# An antibody Fv against an archaeal DNA polymerase beta domain protein

The target is a DNA polymerase beta domain protein region from Archaea: MEIVLSTAREIDPESEVYIFGSVAEGRSLPSSDIDILIVTEKDAAEILPKLWERGVKTPFEIHVVKKNALEIYRRKTKLIKAEDYLATSKIPLAPS

The starting Fv, numbered sequentially along each chain, is: VH: QVQLVESGGGVVQPGGSLRLSCAASGFTLSGASMHWVRQVPGKGLEWVAIIMVPGDITYYADSVQGRFTISRDNSKKTLFLRMNSLRAEDTAVYYCAKGLDDLSPFDYWGQGTLVTVSS VL: DIQMTQSPSTLSASVGDRVTITCRASQGISSNLAWYQQKPGKAPKLLIYKASTLQSGVPSRFSGSGSGTEFTLTITSLQPEDFATYYCQQYNSLPTFGQGTKVEIK

The two are predicted to dock like this:
């Protein structure tokens, strides 16, 4: 997750990263894909190869859309900003 | 080479139903946002429906909402438009169209199939 | 809904003329606008997207400009094959088309 966020921001500082699908809706299973929406005016070809080079693969499913499409997806899709998800999900596995 | 071929048009009575098909080749159907656009003969273009990537989220023009359903079968490389409760104003040539990006523009169009709703 | 209004609805022109078609959006659409050409009995053909980007294979006599709410399509030297109907279409949200502009031989 953090690699996706940092890579997107490196290529486009104005980019936004969201989680959607079963993880965002609280119905994820251990085998579930992690659906990620990267919102940028840059082409997917500028971003997806870089993510691949940095090891972003299964279970992550990366989708790249423009800002106008984001506003349409919000109407029917629960989206959680990656920063907000990381902030709430950084509960230690083992609080020593 | 991208090709889109519509079929399933014809003459139907008001209140009837019809299913249009669009055979897609030359690209991965599941990876593209797909649309239906219609045109009353001699009139302008009207957008009808979209099926979006990711998630196959669908949206419809107000004029067809609740009556039409866009869907696709990726294994058959086919886009569908199921039209129920047809009205005279639904008479048009129906095009399937491929989006260049998520919402548009439409870089490839089929040649259209005519739907006539007539008593 | 974003309404698109084209003007003129019809224009008469001669080969070699400079032709300008305008398109207005009811609200800001940034540069999310496309222009299409349609000849009778044929599907529309994409000419320009992102307001000013020429689609591959489209002659350079076609150009687009504008942003926000006002856009223009210009043909700098009209050719016989350019007699057609032209549509603008916004994709800032769910797509909507202008009513079309028919370019006829004078």
């Amino acid at each position: 997750m953090e690699i996706v966020l940092s890579t997107a921001r490196e290529i486009d500082p104005e980019s936004e990263v969201y989680i959607f699908g079963s993880v965002a809706e609280g119905r994820s299973l251990p085998s579930s894909d992690i659906d990620i929406l990267i919102v940028t005016e840059k082409d997917a070809a500028e971003i997806l190869p870089k993510l691949w080079e940095r090891g972003v693969k299964t279970p992550f499913e990366i989708h790249v859309v423009k800002k106008n499409a984001l506003e349409i997806y919000r109407r029917k899709t629960k989206l959680i900003k990656a920063e907000d998800y990381l902030a709430t999900s950084k509960i230690p596995l083992a609080p020593s | 080479q991208v090709q889109l071929v519509e079929s399933g048009g014809g003459v139907v009575q008001p209140g009837g139903s019809l299913r249009l098909s669009c055979a897609a080749s030359g690209f991965t159907l599941s990876g593209a946002s797909m649309h239906w656009v219609r045109q009353v003969p001699g009139k302008g273009l009207e957008w009808v429906a979209i099926i979006m990537v990711p998630g196959d989220i669908t949206y419809y023009a107000d004029s067809v909402q609740g009556r039409f359903t866009i869907s696709r079968d990726n294994s058959k490389k086919t886009l569908f438009l199921r039209m129920n409760s047809l009205r005279a104003e639904d008479t048009a040539v129906y095009y399937c169209a491929k989006g260049l990006d998520d919402l548009s523009p439409f870089d490839y169009w089929g040649q259209g199939t005519l739907v006539t709703v007539s008593s | 809904d974003i309404q698109m209004t084209q003007s003129p609805s019809t224009l008469s022109a001669s080969v070699g003329d400079r032709v300008t078609i305008t398109c207005r959006a009811s609200q800001g659409i940034s540069s999310n606008l496309a222009w299409y050409q349609q000849k009778p009995g044929k599907a529309p053909k994409l000419l320009i997207y992102k307001a000013s980007t020429l689609q591959s294979g489209v002659p350079s006599r076609f150009s687009g400009s504008g942003s926000g709410t006002e856009f223009t399509l210009t043909i700098t030297s009209l050719q016989p094959e350019d007699f057609a109907t032209y549509y603008c279409q916004q994709y800032n949200s769910l797509p909507t088309f202008g009513q079309g502009t028919k370019v006829e031989i004078k």

However plausible they seem, all structures and binding effects here are computed, not measured.

## The heavy-chain loops

H:L100, in CDR-H3, makes no lasting contact with the target (H: and L: mark the antibody's heavy and light chains, and target residues have no prefix). Is complex formation favoured or disfavoured by H:L100E?

Favoured, according to the prediction. The glutamate has no steady partner on the target either, so contacts do not explain the gain. This mutant becomes the template, the best design so far, on which new mutants are built and against which they are judged.

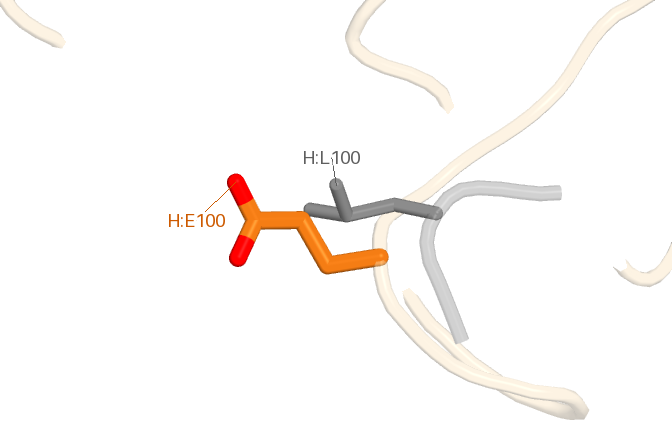
H:L100E is shown with the old side chain in gray and the new in orange, while target residues, blue in close-ups, are too distant to appear. Each close-up shows one of several predicted models, with close polar atoms joined by dashes; the text goes by what most predictions agree on, which may be fewer bonds.

H:P54, in CDR-H2, rests against the target's F20, H63 and Y73. For binding, is H:P54H an upgrade or a downgrade?

A predicted downgrade, so proline stays. Histidine forms a hydrogen bond to H63 and a backbone hydrogen bond to Y73, but loses touch with F20. Nonpolar packing in this aromatic patch may be worth more than the added polar bonds.

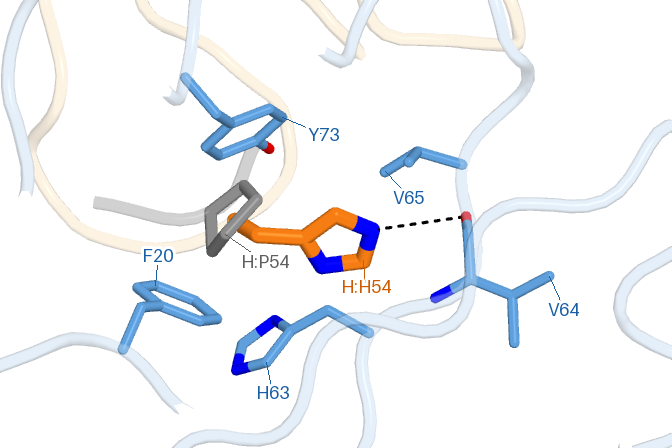
H:P54H is shown with target residues F20, H63, V64, V65 and Y73.

H:P54 still lies on that patch, while L:S93 in CDR-L3 only grazes I72 and R75. Would you rate H:P54I + L:S93N as positive, negative or null for affinity?

Positive, as modelled, and both substitutions enter the template. H:I54 keeps F20, H63 and Y73 and adds a backbone hydrogen bond to Y73, whereas L:N93 remains peripheral. A branched hydrocarbon plausibly suits the aromatic rings, though neither substitution is tested alone.

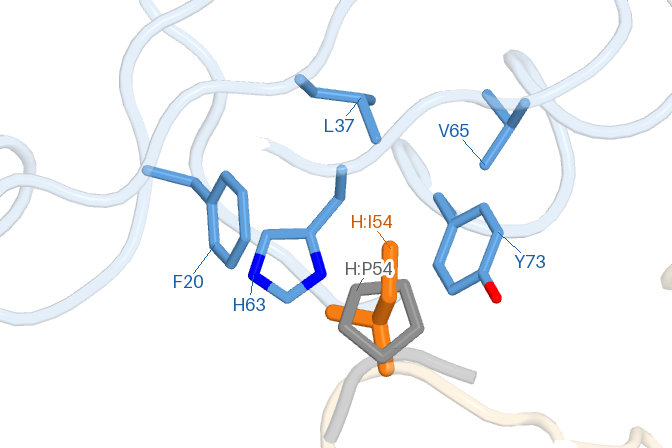
H:P54I is shown among target residues F20, L37, H63, V65 and Y73.

H:I54 now covers the aromatic patch, and H:L103 in CDR-H3 lies against N68 and I72 of a target helix, with a backbone hydrogen bond to N68. What is the likely effect of H:I54M + H:L103M?

A loss in predicted binding, so neither is kept. H:M54 extends to L37, H:M103 reaches A69, and L:N93 gains a hydrogen bond to R75. However, H:M103 lacks the backbone bond to N68, and H:D102 comes away from A69. Flexible methionines may reach farther yet fit less firmly, but their effects cannot be separated.

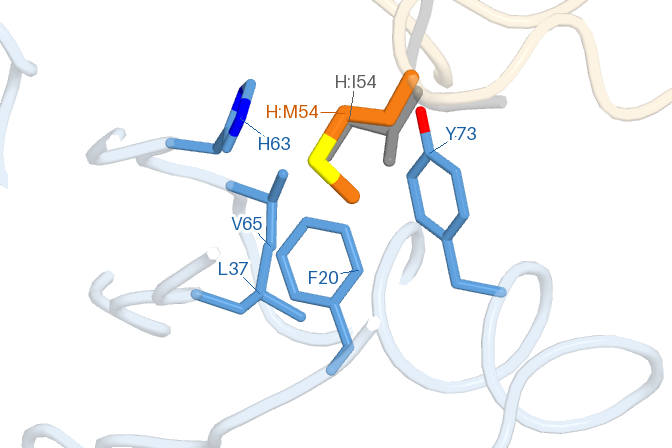
H:I54M is shown beside target residues F20, L37, H63, V65 and Y73.

## The target helix and its surroundings

L:T53, in CDR-L2, has no persistent contact with the target. If L:T53S were made, would you call the result a stronger or weaker binder?

Neither; it is predicted to be comparable, and the template keeps threonine. Serine does not engage the target either, so the missing methyl group probably has little to do with the interface.

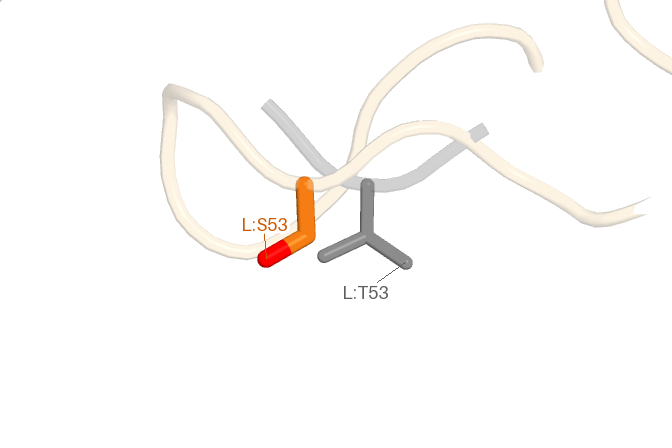
L:T53S is shown with no target residue near enough to draw.

H:T58 in CDR-H2 makes a backbone hydrogen bond to K76, and H:L103 sits on N68 and I72. With H:T58Y + H:L103T, is binding tightened or loosened?

Loosened, by the look of the prediction, and the pair is dropped. H:Y58 preserves the bond to K76. H:T103 touches N68 and A69 and hydrogen-bonds to N68, as does the backbone of L:N92. Yet H:T103 no longer reaches I72, and H:D102 leaves A69. The extra polar bonds may not repay the lost hydrophobic cover, although H:T58Y could also contribute.

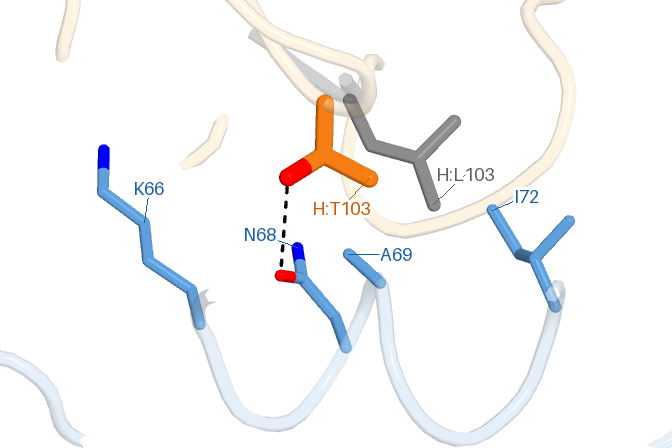
H:L103T is shown with target residues K66, N68, A69 and I72.

H:I57 in CDR-H2 leans on Y73 and K76, and L:L94 in CDR-L3 meets I72. Is complex formation favoured or disfavoured by H:I57F + L:L94F?

Disfavoured in the computation, so the template stands. Both rings keep the old partners and H:F57 adds T77, but the backbone bond from H:I54 to Y73 disappears. Added bulk at either position may nudge the antibody out of its seat on the helix.

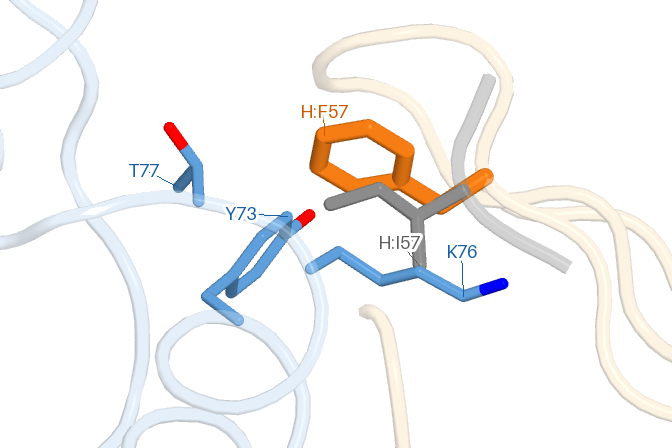
H:I57F is shown against target residues Y73, K76 and T77.

L:L94 has I72 as its partner on the helix. Is L:L94I, which only moves a branch point, an upgrade or a downgrade for binding?

A computed downgrade, and leucine is retained. Isoleucine still touches I72, but H:Y59 trades its hydrogen bond to the I72 backbone for one to R75, and H:I54 loses its bond to Y73. Side-chain shape here appears to influence how CDR-H2 settles.

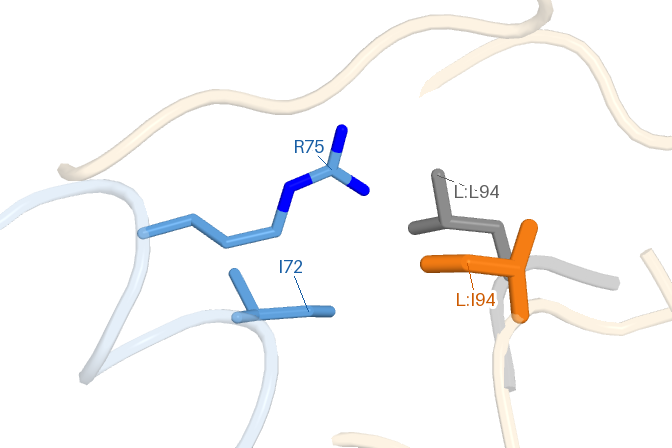
L:L94I is shown next to target residues I72 and R75.

## The aromatic patch and CDR-H3

H:I54 nestles against F20, H63 and Y73, with its backbone bonded to Y73. Would you rate H:I54Q as positive, negative or null for affinity?

Strongly negative, in the prediction, so isoleucine stays. The mutant cannot be placed reliably on the target, leaving its contacts unknown. A polar amide may be costly to bury among these rings, in line with the earlier loss for histidine.

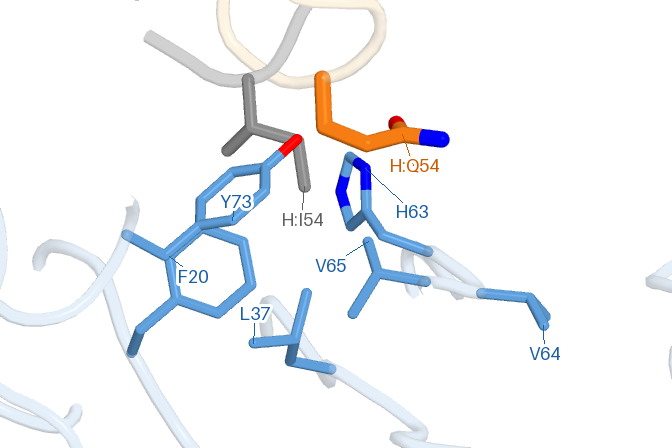
H:I54Q is shown with target residues F20, L37, H63, V64, V65 and Y73.

H:D101 in CDR-H3 lies against K66 and forms a salt bridge with it, while L:L94 covers I72. What is the likely effect of H:D101S + L:L94V?

A large loss in modelled binding, and both are discarded. Serine scarcely reaches K66, and valine only brushes I72. H:L103 picks up A69, but the hydrogen bonds from H:I54 to Y73 and from H:Y59 to I72 are gone. Losing a charge pair and hydrophobic packing together probably accounts for the drop, in unknown proportions.

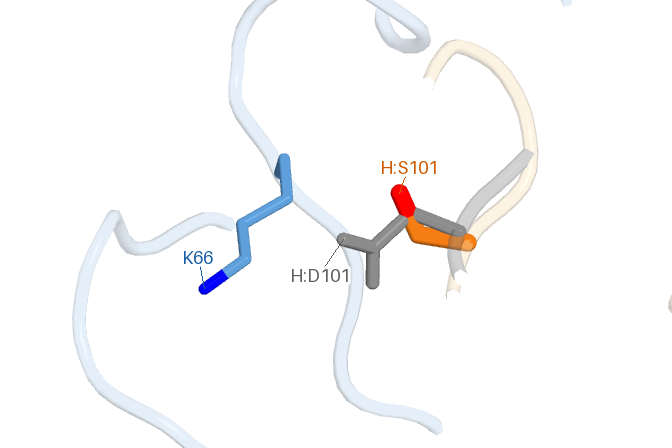
H:D101S is shown with target residue K66.

H:P105, farther along CDR-H3, has no steady hold on the target. If H:P105G were made, would you call the result a stronger or weaker binder?

Stronger, as predicted, and glycine joins the template. It has no steady target contact either, so direct contacts offer no explanation. Removing proline's backbone constraint might let the loop settle more comfortably.

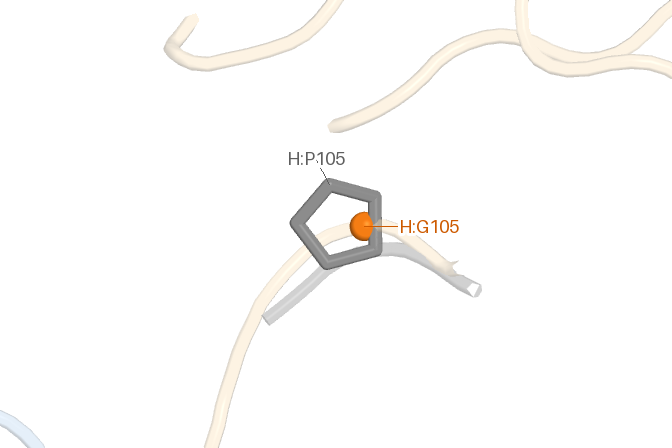
H:P105G is shown with no target residue within drawing range.

## CDR-H2 and CDR-L3 along the helix

H:Y59 in CDR-H2 spreads across I72, R75 and K76 and hydrogen-bonds to the backbone of I72. With H:Y59W, is binding tightened or loosened?

Seemingly neither, going by the prediction, so tyrosine remains. Tryptophan reproduces both the packing and the hydrogen bond. The site apparently accepts a larger aromatic ring without rewarding it.

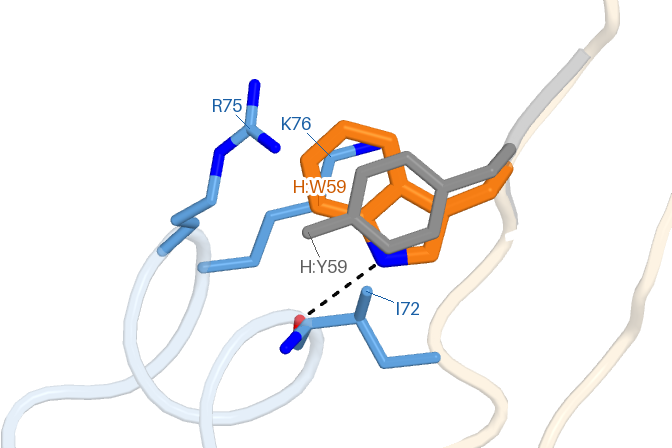
H:Y59W is shown against target residues I72, R75 and K76.

H:Y59 lies along the helix, whereas L:N92 in CDR-L3 only skims N68. Is complex formation favoured or disfavoured by H:Y59D + L:N92I?

Disfavoured, as modelled, and neither is carried forward. H:D59 makes a salt bridge with R75 but gives up the ring's packing and the bond to I72, and H:I54 loses its bond to Y73. L:I92 stays marginal. The charge pair seems a poor replacement for a broad ring, though L:N92I may share the cost.

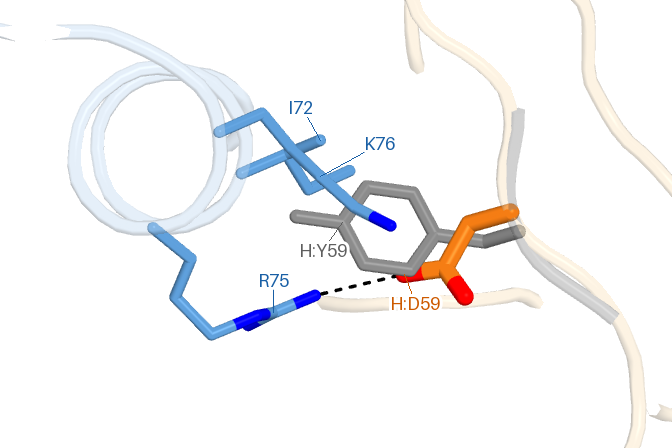
H:Y59D is shown with target residues I72, R75 and K76.

H:Y59 uses its hydroxyl to bond to the I72 backbone, and L:N92 sits at the fringe of N68. For binding, is H:Y59F + L:N92R an upgrade or a downgrade?

Neither; it is a predicted sideways move, and the template is unchanged. Phenylalanine loses the hydrogen bond but still covers I72, R75 and K76, while arginine hardly meets N68. Unless the two substitutions offset each other, the ring matters more than its hydroxyl.

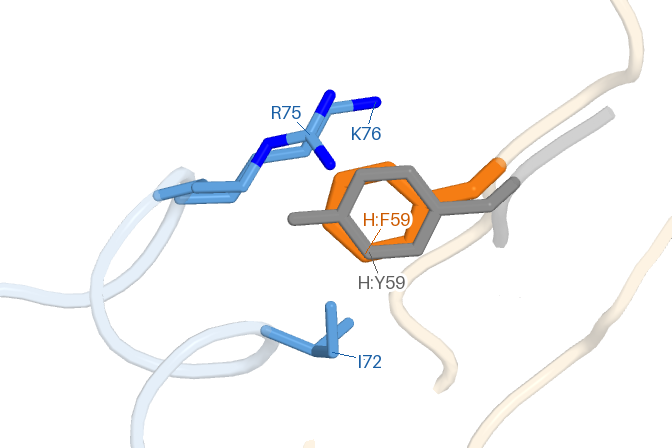
H:Y59F is shown beside target residues I72, R75 and K76.

L:Y91 in CDR-L3 makes a backbone hydrogen bond to N68. Would you rate L:Y91L as positive, negative or null for affinity?

Sharply negative, as computed, so tyrosine is kept. No dependable bound arrangement emerges. A backbone contact does not explain why this side chain should matter so much, but the ring may support the neighbouring loops.

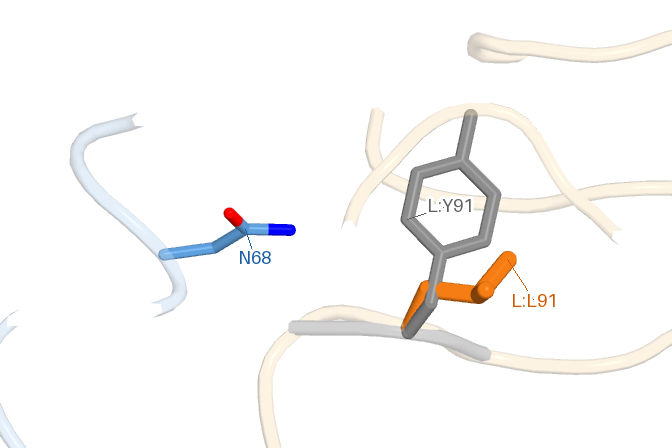
L:Y91L is laid onto the template's pose, with target residue N68.

L:L94 presents a hydrocarbon surface to I72. What is the likely effect of L:L94N, which keeps a similar size but adds polarity?

A large predicted loss in binding, and the substitution is rejected. The mutant's position on the target is too uncertain to assign contacts. The side chain of I72 offers an amide no hydrogen-bonding partner, which probably makes asparagine a poor neighbour.

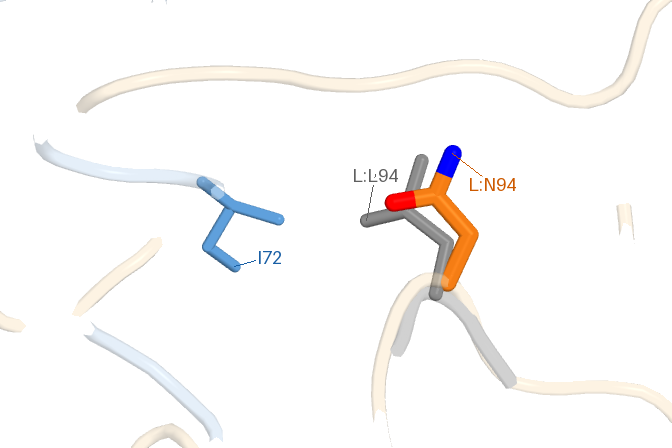
L:L94N is overlaid on the template's pose, with target residue I72.

H:L103 rests on N68 and I72, and both it and L:Y91 make backbone hydrogen bonds to N68. If H:L103D + L:Y91H were made, would you call the result a stronger or weaker binder?

Far weaker, by prediction, so neither is adopted. This mutant also yields no trustworthy model of the complex. A charge beside I72 could be costly, as could losing the tyrosine, and the pair does not distinguish between them.

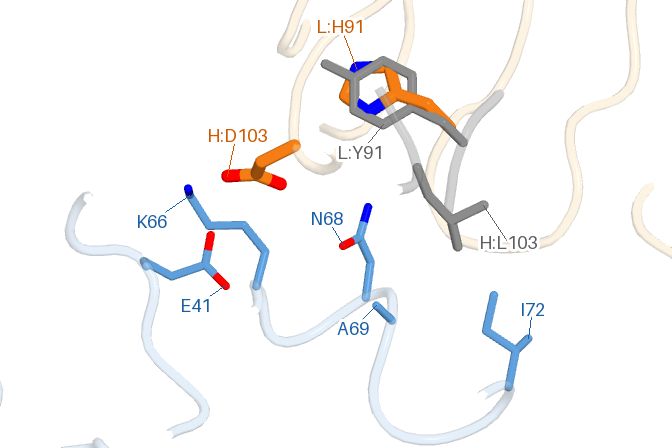
H:L103D + L:Y91H is laid onto the template's pose, with target residues E41, K66, N68, A69 and I72.

H:Y59 spans I72, R75 and K76, while L:N92 has only a glancing contact with N68. With H:Y59N + L:N92W, is binding tightened or loosened?

Loosened, judging from the model, and the template stays as it is. H:N59 merely brushes I72 and K76, H:I54 loses its backbone bond to Y73, and L:W92 makes little contact with N68. Loss of the heavy-chain ring is again the likelier cause, though it is not isolated.

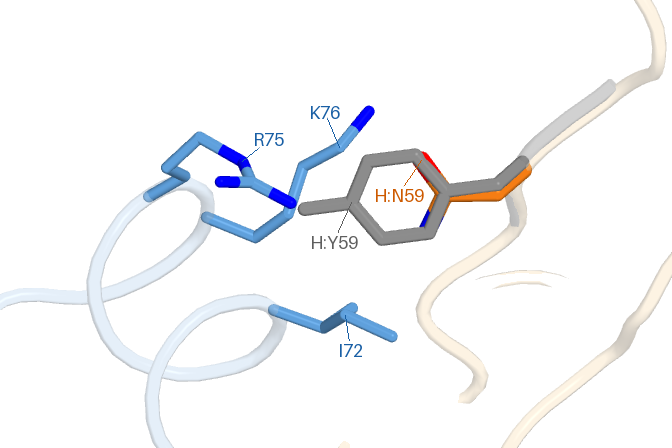
H:Y59N is shown with target residues I72, R75 and K76.

## The whole interface

The best design carries H:P54I + H:L100E + H:P105G + L:S93N. It is predicted to bind far better than the starting Fv, and its interface is modelled with confidence.

Its sequence is: VH: QVQLVESGGGVVQPGGSLRLSCAASGFTLSGASMHWVRQVPGKGLEWVAIIMVIGDITYYADSVQGRFTISRDNSKKTLFLRMNSLRAEDTAVYYCAKGEDDLSGFDYWGQGTLVTVSS VL: DIQMTQSPSTLSASVGDRVTITCRASQGISSNLAWYQQKPGKAPKLLIYKASTLQSGVPSRFSGSGSGTEFTLTITSLQPEDFATYYCQQYNNLPTFGQGTKVEIK

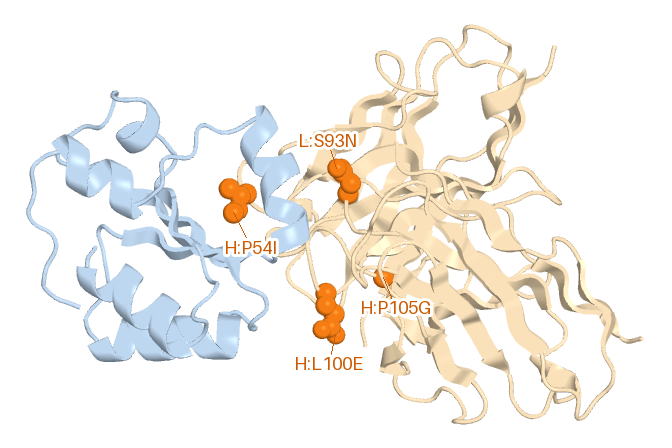
The final complex is shown with the target in pale blue, the antibody in pale orange and the side chains that differ from the start as orange spheres.

What does this target want from a binder?

The predictions favour well-fitted nonpolar cover over I72 and the aromatic patch of F20, H63 and Y73. That means isoleucine at H:54, leucines at H:103 and L:94, and an aromatic ring at H:59, supported by H:M52 on I72 and Y73 and by H:I57 on Y73 and K76.

Around this core, the favoured design has a salt bridge from H:D101 to K66, H:D102 lying against A69 and hydrogen-bonding to Y73, and backbone bonds from H:T58 to K76 and from H:L103 and L:Y91 to N68. Glutamate at H:100 and glycine at H:105 improve predicted binding without steady target contact.

The predictions argue against polar residues at H:54, reshaping L:L94 and replacing L:Y91. Paired substitutions also suggest avoiding small polar residues at H:59 or H:103 and keeping the charge at H:101. In these models, a new hydrogen bond or salt bridge does not appear to make up for lost packing in the core.